Designing a minibinder for a bacterial NIPSNAP protein

The target is a bacterial NIPSNAP protein, or possibly one domain of it. Its binding site is a mostly helical surface that mixes nonpolar, polar and charged side chains.

The target sequence is: MGEQGKTNIVAMWTATTPEQVDEGDRIFRSHAKWMEGHSRSGDTALLSYRISKGPRLTNPLDPSSERTGDTIFVLSEIYETPAGVTEHWRLATETWEDFPAFLDWSRDCGISTLHSGTVEHALW

The starting binder, 67 residues long, is: DEEDFRFIRENREAALRLAEKVHRARVAAGEASPLRTSSEKYFALGATFFGMRKNGYSLEEIRRLMQ

Computed backbone of the complex, before any changes:
Amino acid sequence: MGEQGKTNIVAMWTATTPEQVDEGDRIFRSHAKWMEGHSRSGDTALLSYRISKGPRLTNPLDPSSERTGDTIFVLSEIYETPAGVTEHWRLATETWEDFPAFLDWSRDCGISTLHSGTVEHALW
Amino acid sequence: DEEDFRFIRENREAALRLAEKVHRARVAAGEASPLRTSSEKYFALGATFFGMRKNGYSLEEIRRLMQ
Repeated sequence: MGEQGKTNIVAMWTATTPEQVDEGDRIFRSHAKWMEGHSRSGDTALLSYRISKGPRLTNPLDPSSERTGDTIFVLSEIYETPAGVTEHWRLATETWEDFPAFLDWSRDCGISTLHSGTVEHALW
Repeated sequence: DEEDFRFIRENREAALRLAEKVHRARVAAGEASPLRTSSEKYFALGATFFGMRKNGYSLEEIRRLMQ
């Protein structure tokens, strides 16, 4: 089965100060807890959810290059259909206590987002 | 803030219409593209509403703008 053909949100933030890193840690603890309430069945189902964190490198292609001192956060969410993405944003605006702080933090850090991608290839 | 979230839930359709109206002004100014999907509209709702609250608009002022 795998996740091929499903709908994906992917976002990446770069935190450049200790305060931004600390706020990112707080926001994603809140986000992970809040996402536990998302439906796991039907057309809006959340199929997978990952938040990863690691250092930003001076040469993004070369894993042995120097660390810049910045921290990268990556979020990946996969939904059964695009209706899941719609439900995600509805729930965030209606129920997620930290959504306003998330917006502010995202603007401060800078963000790159794939808002409604299609999973083109999946192995499992 | 629970009062804000209750306001959104109780006024969802009007809040969406307000967000679309605000967004059209941004499109006319060349600052954004038209909203195309329901997910974009819901994001715009959240960004508009919480942006207004951050900028000092009261819930009553926002309600008046929804009319």

Every structure and outcome described here is a computer prediction, and none has been measured in the laboratory.

On the target, the site comprises V85, T86, W89, R90, T93, E94, T95, F99, P100, L103, D104 and R107 in helices, with E97 in a loop. The binder faces it with its first and second helices. Each step makes one or more replacements in the running best, which at first is the starting binder.

What happens with I8Y and R9H, both in the binder's first helix? I8 only grazes target T93 and E94, while R9 rests against E94 and hydrogen bonds to its backbone. The pair is predicted to destabilize the complex greatly. The model cannot place the variant reliably, so its contacts are unknown. Histidine may lack the reach of arginine, or tyrosine may crowd the interface.

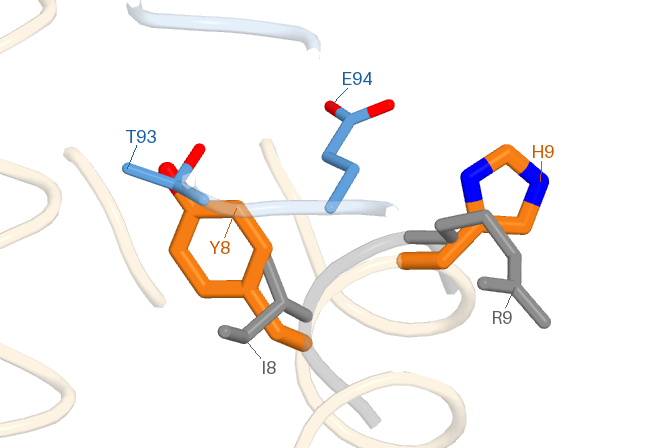
I8Y and R9H are overlaid on the earlier pose near target T93 and E94, with old side chains in gray, new ones in orange and target residues in blue. In every panel, a dashed line is a polar contact in that particular model; only those that persist from model to model count as bonds in the text.

How does the binder fare with F5M, R12W, G46F and G51A? In the first helix, F5 lies against target T93, E94, W96 and E97, and R12 forms a salt bridge with target E94 close to the like-charged R90. In the second, G46 skims target T93, F99 and L103, while G51 makes no lasting contact. This variant scores far below the running best and has no dependable bound arrangement. A phenyl ring may not fit where glycine sat, though any of the four replacements could be responsible.

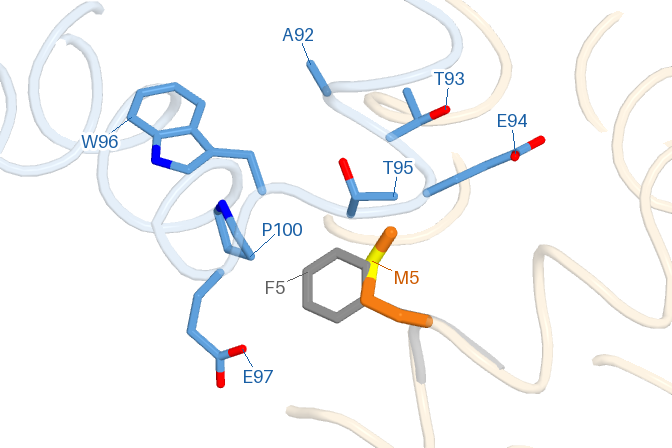
F5M is overlaid on the earlier pose beside target T93, E94, W96 and E97.

What does R12V do alone, replacing the arginine that pairs with target E94 near R90? The calculation rates it about level with the running best, and it is not kept. Valine only brushes E94, but binder I8 and Y42 gain contacts with target T93, and binder F43 with target F99. The salt bridge appears dispensable, perhaps because these contacts and the relief of repulsion from R90 offset its loss.

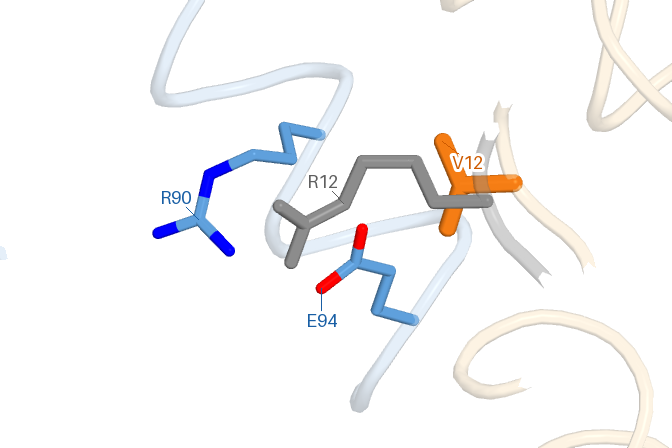
R12V is shown with target R90 and E94.

What if R12M is combined with Y42M, F43Y and G46L? Besides the salt bridge and the glycine, this changes two rings in the second helix: Y42, which lies on target T86, W89 and R90, and F43, which meets target W89 and L103. By the model, the variant is much less likely to bind, and its position is uncertain. Since position 12 can do without arginine, disturbed packing along the second helix is the likelier cause.

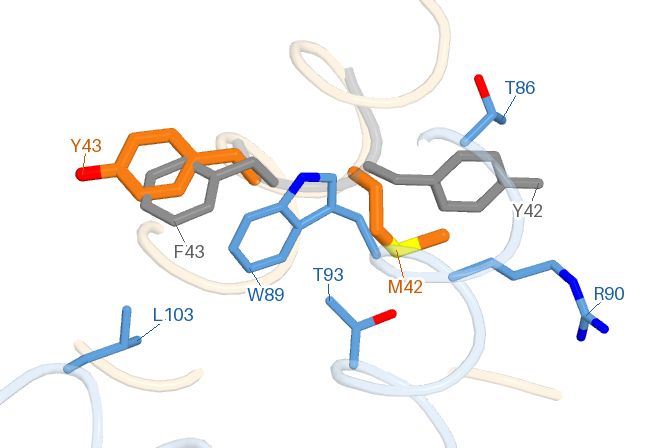
Y42M and F43Y are overlaid on the earlier pose near target T86, W89, R90 and L103.

Does A47S matter, adding a hydroxyl to a second-helix alanine that lightly touches target L103? Predicted stability is essentially unchanged, and alanine stays. Serine makes the same glancing contact, suggesting that either small side chain is tolerated without adding much.

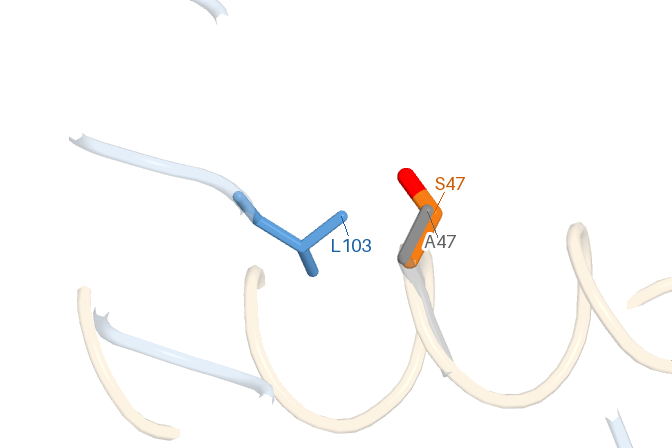
A47S is shown beside target L103.

Where do F5Y, R9N, R12N and Y42E lead? The three original first-helix residues all contact target E94, and Y42 covers target T86, W89 and R90. The calculation strongly disfavors the set and finds no convincing placement. Trading two arginines and a ring for amides and a carboxylate may suit this partly acidic, partly nonpolar surface poorly.

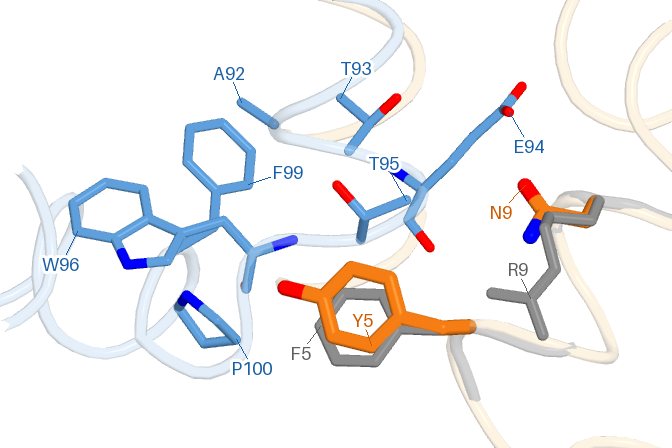
F5Y and R9N are overlaid on the earlier pose near target T93, E94, T95 and W96.

What about R12N with G46S, changing the partner of target E94 and the glycine near target T93, F99 and L103? The variant scores below the running best, with no trustworthy contacts to interpret. Given the tolerance for valine at 12, one inference is that even serine is awkward at 46, although asparagine could also contribute.

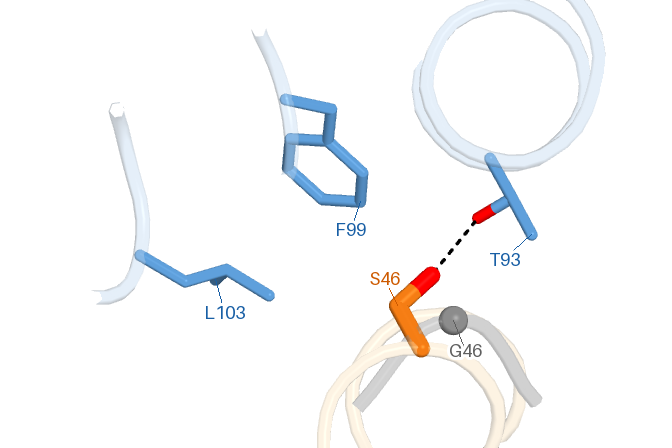
G46S is shown among target T93, F99 and L103.

How do R9Y and Y42T compare with the arginine on target E94 and the tyrosine on target T86, W89 and R90? Together they are predicted to destabilize the complex, and the binding geometry is unresolved. Threonine probably covers less surface than a ring, and tyrosine lacks the charge that complements E94, but their effects cannot be separated.

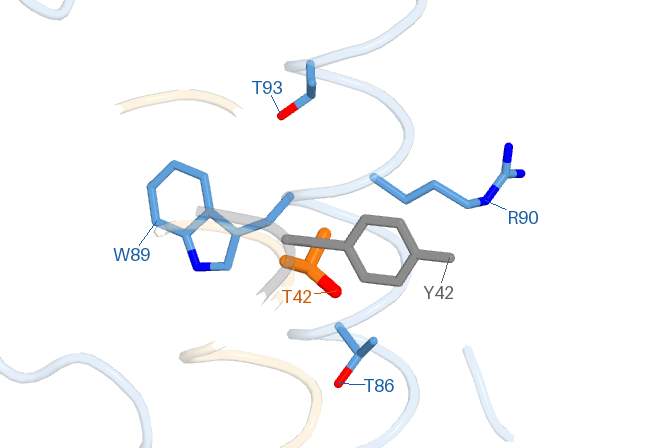
Y42T is shown with target T86, W89, R90 and T93.

What follows from F50T and K54N, farther along the second helix? F50 sits against target F99 and P100, and K54 forms a salt bridge with target D104. By the model, binding is about as likely as before, and the pair is not carried forward. T50 meets target P100 and L103, while N54 scarcely reaches D104. Binder I8 takes over from F5 against target T93, and binder R9 loses its hydrogen bond. This end of the interface seems able to accept smaller, polar residues.

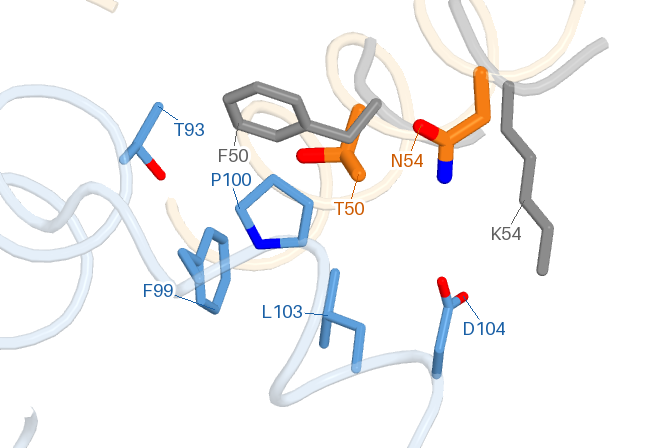
F50T and K54N are shown near target F99, P100, L103 and D104.

What is the effect of D1P and E2L in the binder's opening loop, where neither acidic residue has a regular target partner? The variant scores about the same as the running best and is set aside. P1 now rests on target E97, while L2 remains unengaged, so an added contact need not bring a predicted gain.

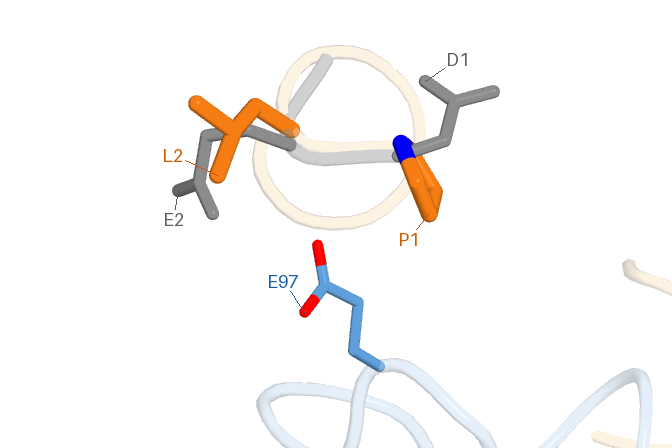
D1P and E2L are shown with target E97.

How does R12K behave, putting a different positive side chain by target E94 and R90? The calculation has no clear preference, so arginine remains. Lysine keeps both the salt bridge and the nearby like charge, and binder F43 gains contact with target F99. The similar electrostatics probably account for the similar result.

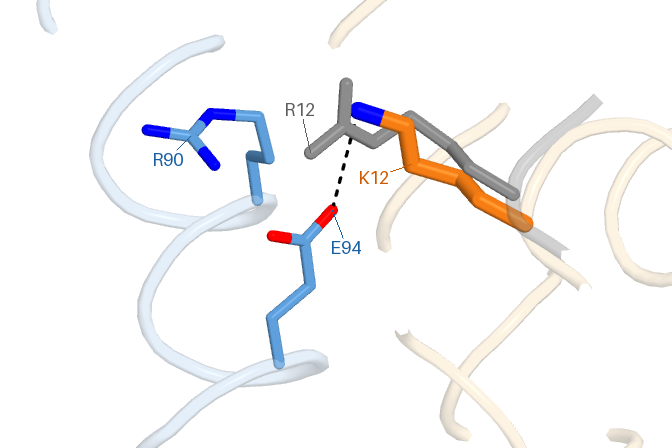
R12K is shown beside target R90 and E94.

What comes of F5I, R12G, Y42F and A47V together? F5 lies along the target stretch from T93 to E97, R12 pairs with target E94, Y42 covers the patch around target W89, and A47 grazes target L103. The model finds this variant less likely to bind and cannot settle its position. Glycine may loosen the first helix, but the result does not single out any one replacement.

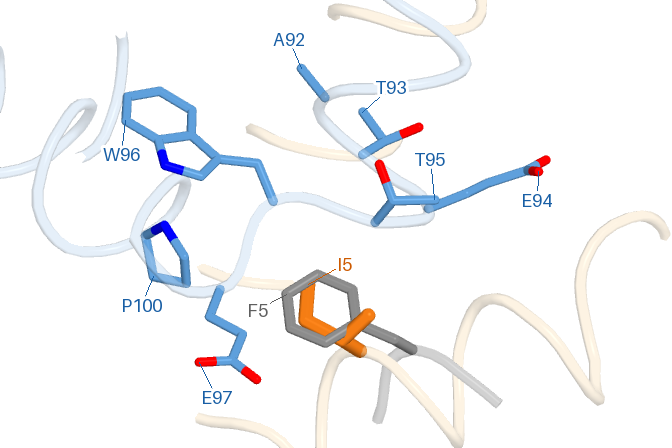
F5I is shown near target T93, E94, W96 and E97.

What happens when F5V is paired with S39A? F5 contacts target T93, E94, W96 and E97, while S39, in the second helix, touches target V85 and T86 and hydrogen bonds to T86 through its backbone. The pair is predicted to stabilize the complex and becomes the running best. V5 lies against E94, T95 and E97, and A39 keeps the contacts of serine. Binder D1 gains a backbone hydrogen bond with target E97, binder E2 settles against that same residue, and binder I8 meets target T93. A smaller residue at 5 may let the opening loop approach, and alanine may steady its helix, but neither is tested alone.

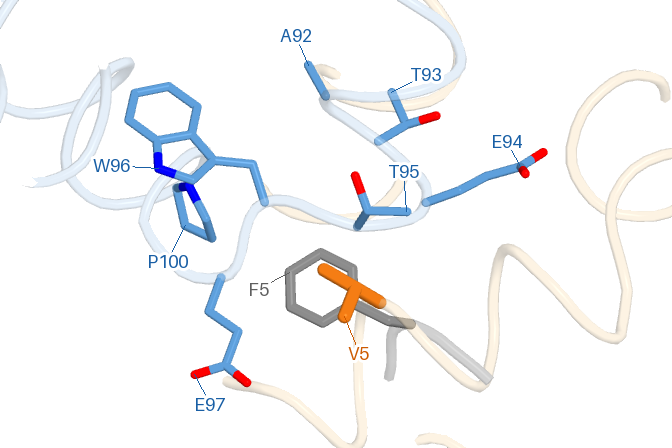
F5V is shown with target T93, E94, T95, W96 and E97.

How does this new running best respond to R9E and R12H, which replace both arginines next to target E94? The variant scores far below it, and no reliable complex emerges. A plausible reason is that glutamate at 9 repels E94, with little positive charge left at 12 to compensate.

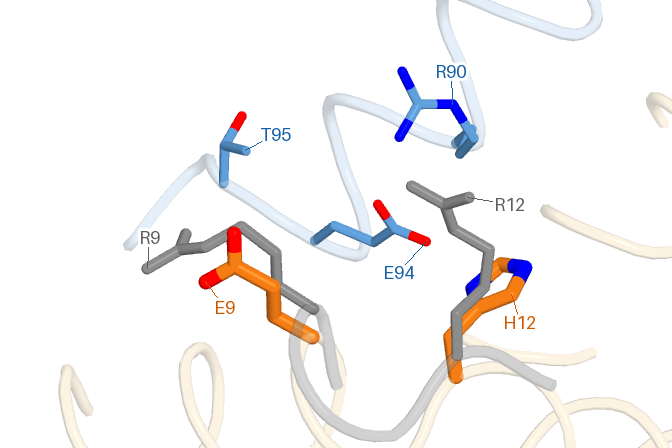
R9E and R12H are shown near target R90, E94 and T95.

What about A39I and Y42N, where alanine meets target V85 and T86 and tyrosine meets target T86, W89 and R90? These are heavily disfavored by the calculation, which leaves the binder's placement in doubt. Isoleucine may be too bulky so near the backbone hydrogen bond, or asparagine too small and polar to stand in for the ring.

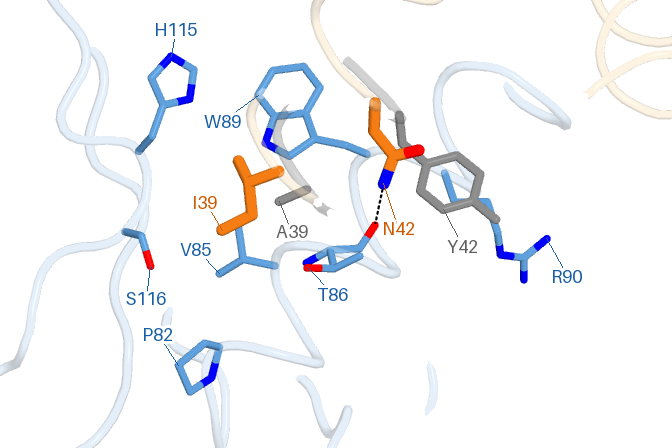
A39I and Y42N are shown with target V85, T86, W89 and R90.

What does A47V do by itself, at the alanine that just reaches target L103? It scores above the running best and is carried forward. Valine lightly touches both L103 and R107 of the target. Such faint contacts do not fully explain the gain, though a little more nonpolar bulk may help where serine did not. The same replacement appeared earlier in a disfavored group, which shows how little a group's result can say about each member.

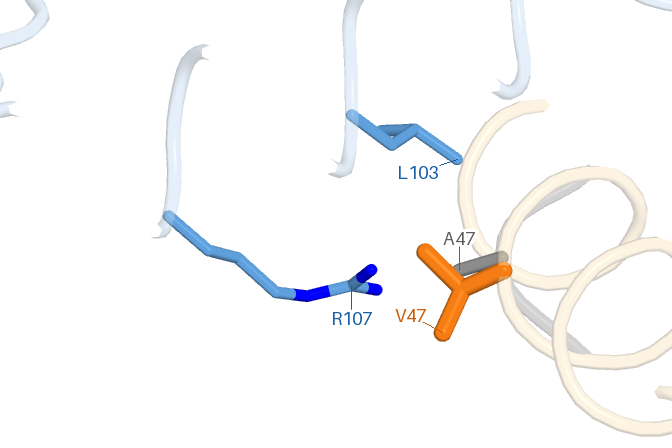
A47V is shown beside target L103 and R107.

Does V5P make a difference, replacing the valine on target E94, T95 and E97? Predicted stability holds about steady, so the running best is unchanged. Proline retains only the E94 contact, and binder D1 loses its backbone hydrogen bond to E97. Proline is often tolerated near the start of a helix, which may be why it costs nothing evident here.

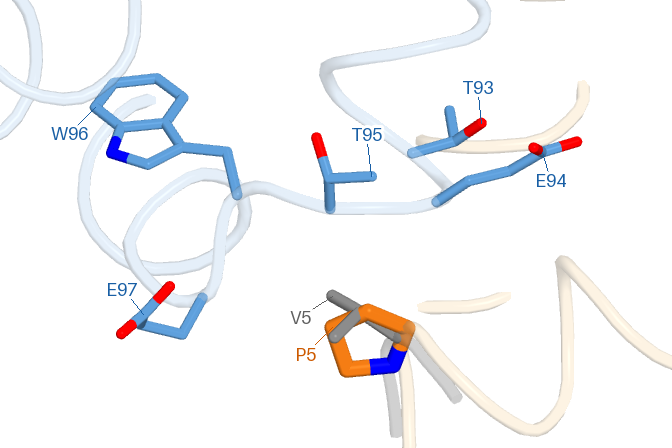
V5P is shown along target T93, E94, T95, W96 and E97.

What if V5P comes with D1M, E2S and Y42F? D1 shares a backbone hydrogen bond with target E97, and E2 lies against E97 despite their like charges. V5 touches target E94, T95 and E97, while Y42 covers target T86, W89 and R90. The calculation favors this combination, making it the running best. M1 rests on E97, and S2 hydrogen bonds to it through both backbone and side chain. P5 touches E94, F42 keeps the partners of tyrosine, and binder R9 loses its hydrogen bond while staying against E94. Exchanging repulsion for hydrogen bonding at E97 is a reasonable explanation, but no single replacement can take the credit.

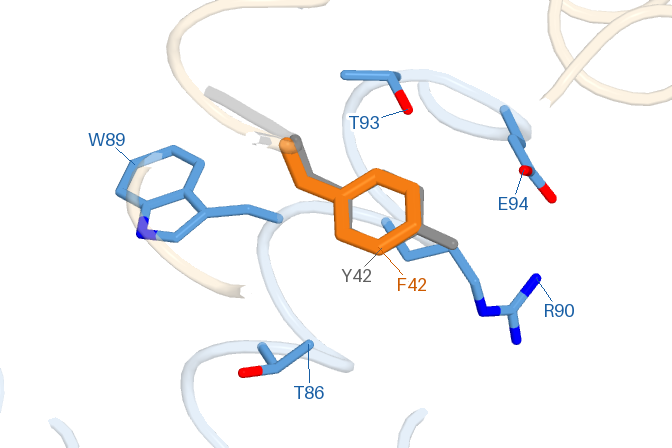
Y42F is shown with target T86, W89, R90, T93 and E94.

That variant is the best overall and scores far above the start, with a confidently modelled interface. Relative to the starting binder it carries D1M, E2S, F5P, S39A, Y42F and A47V.

Its sequence is: MSEDPRFIRENREAALRLAEKVHRARVAAGEASPLRTSAEKFFALGVTFFGMRKNGYSLEEIRRLMQ

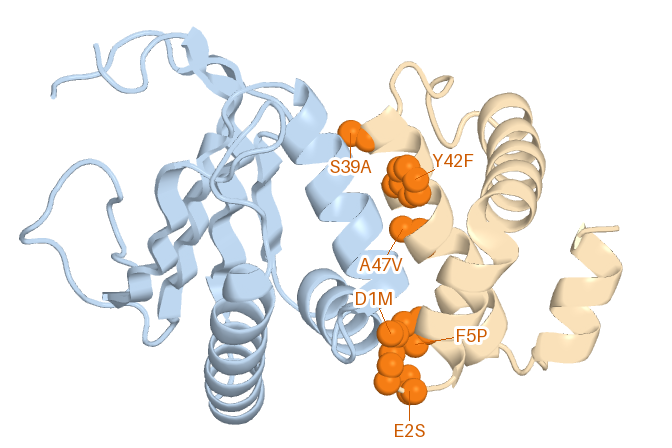
The whole final complex is shown with the target in pale blue, the binder in pale orange and the side chains that differ from the start as orange spheres.

Against this target, the predictions favor a second helix that lays aromatic rings at binder positions 42 and 43 over target W89 and its neighbors T86, R90 and L103. Around those rings they favor compact residues: alanine at 39 against target V85 and T86, glycine at 46, and valine at 47 near target L103. In the first helix, the favored designs hold I8 against target T93 and R9 against target E94, with valine or proline at 5. The best also offers target E97 uncharged side chains at binder positions 1 and 2, including a serine that can hydrogen bond.

The predictions leave more freedom at binder position 12, which accepts lysine or valine, and at 50 and 54, which together accept threonine and asparagine. They argue against replacing R9, putting a nonaromatic residue at 42 or enlarging G46. Every variant that does one of these things is disfavored, although each carries other replacements as well.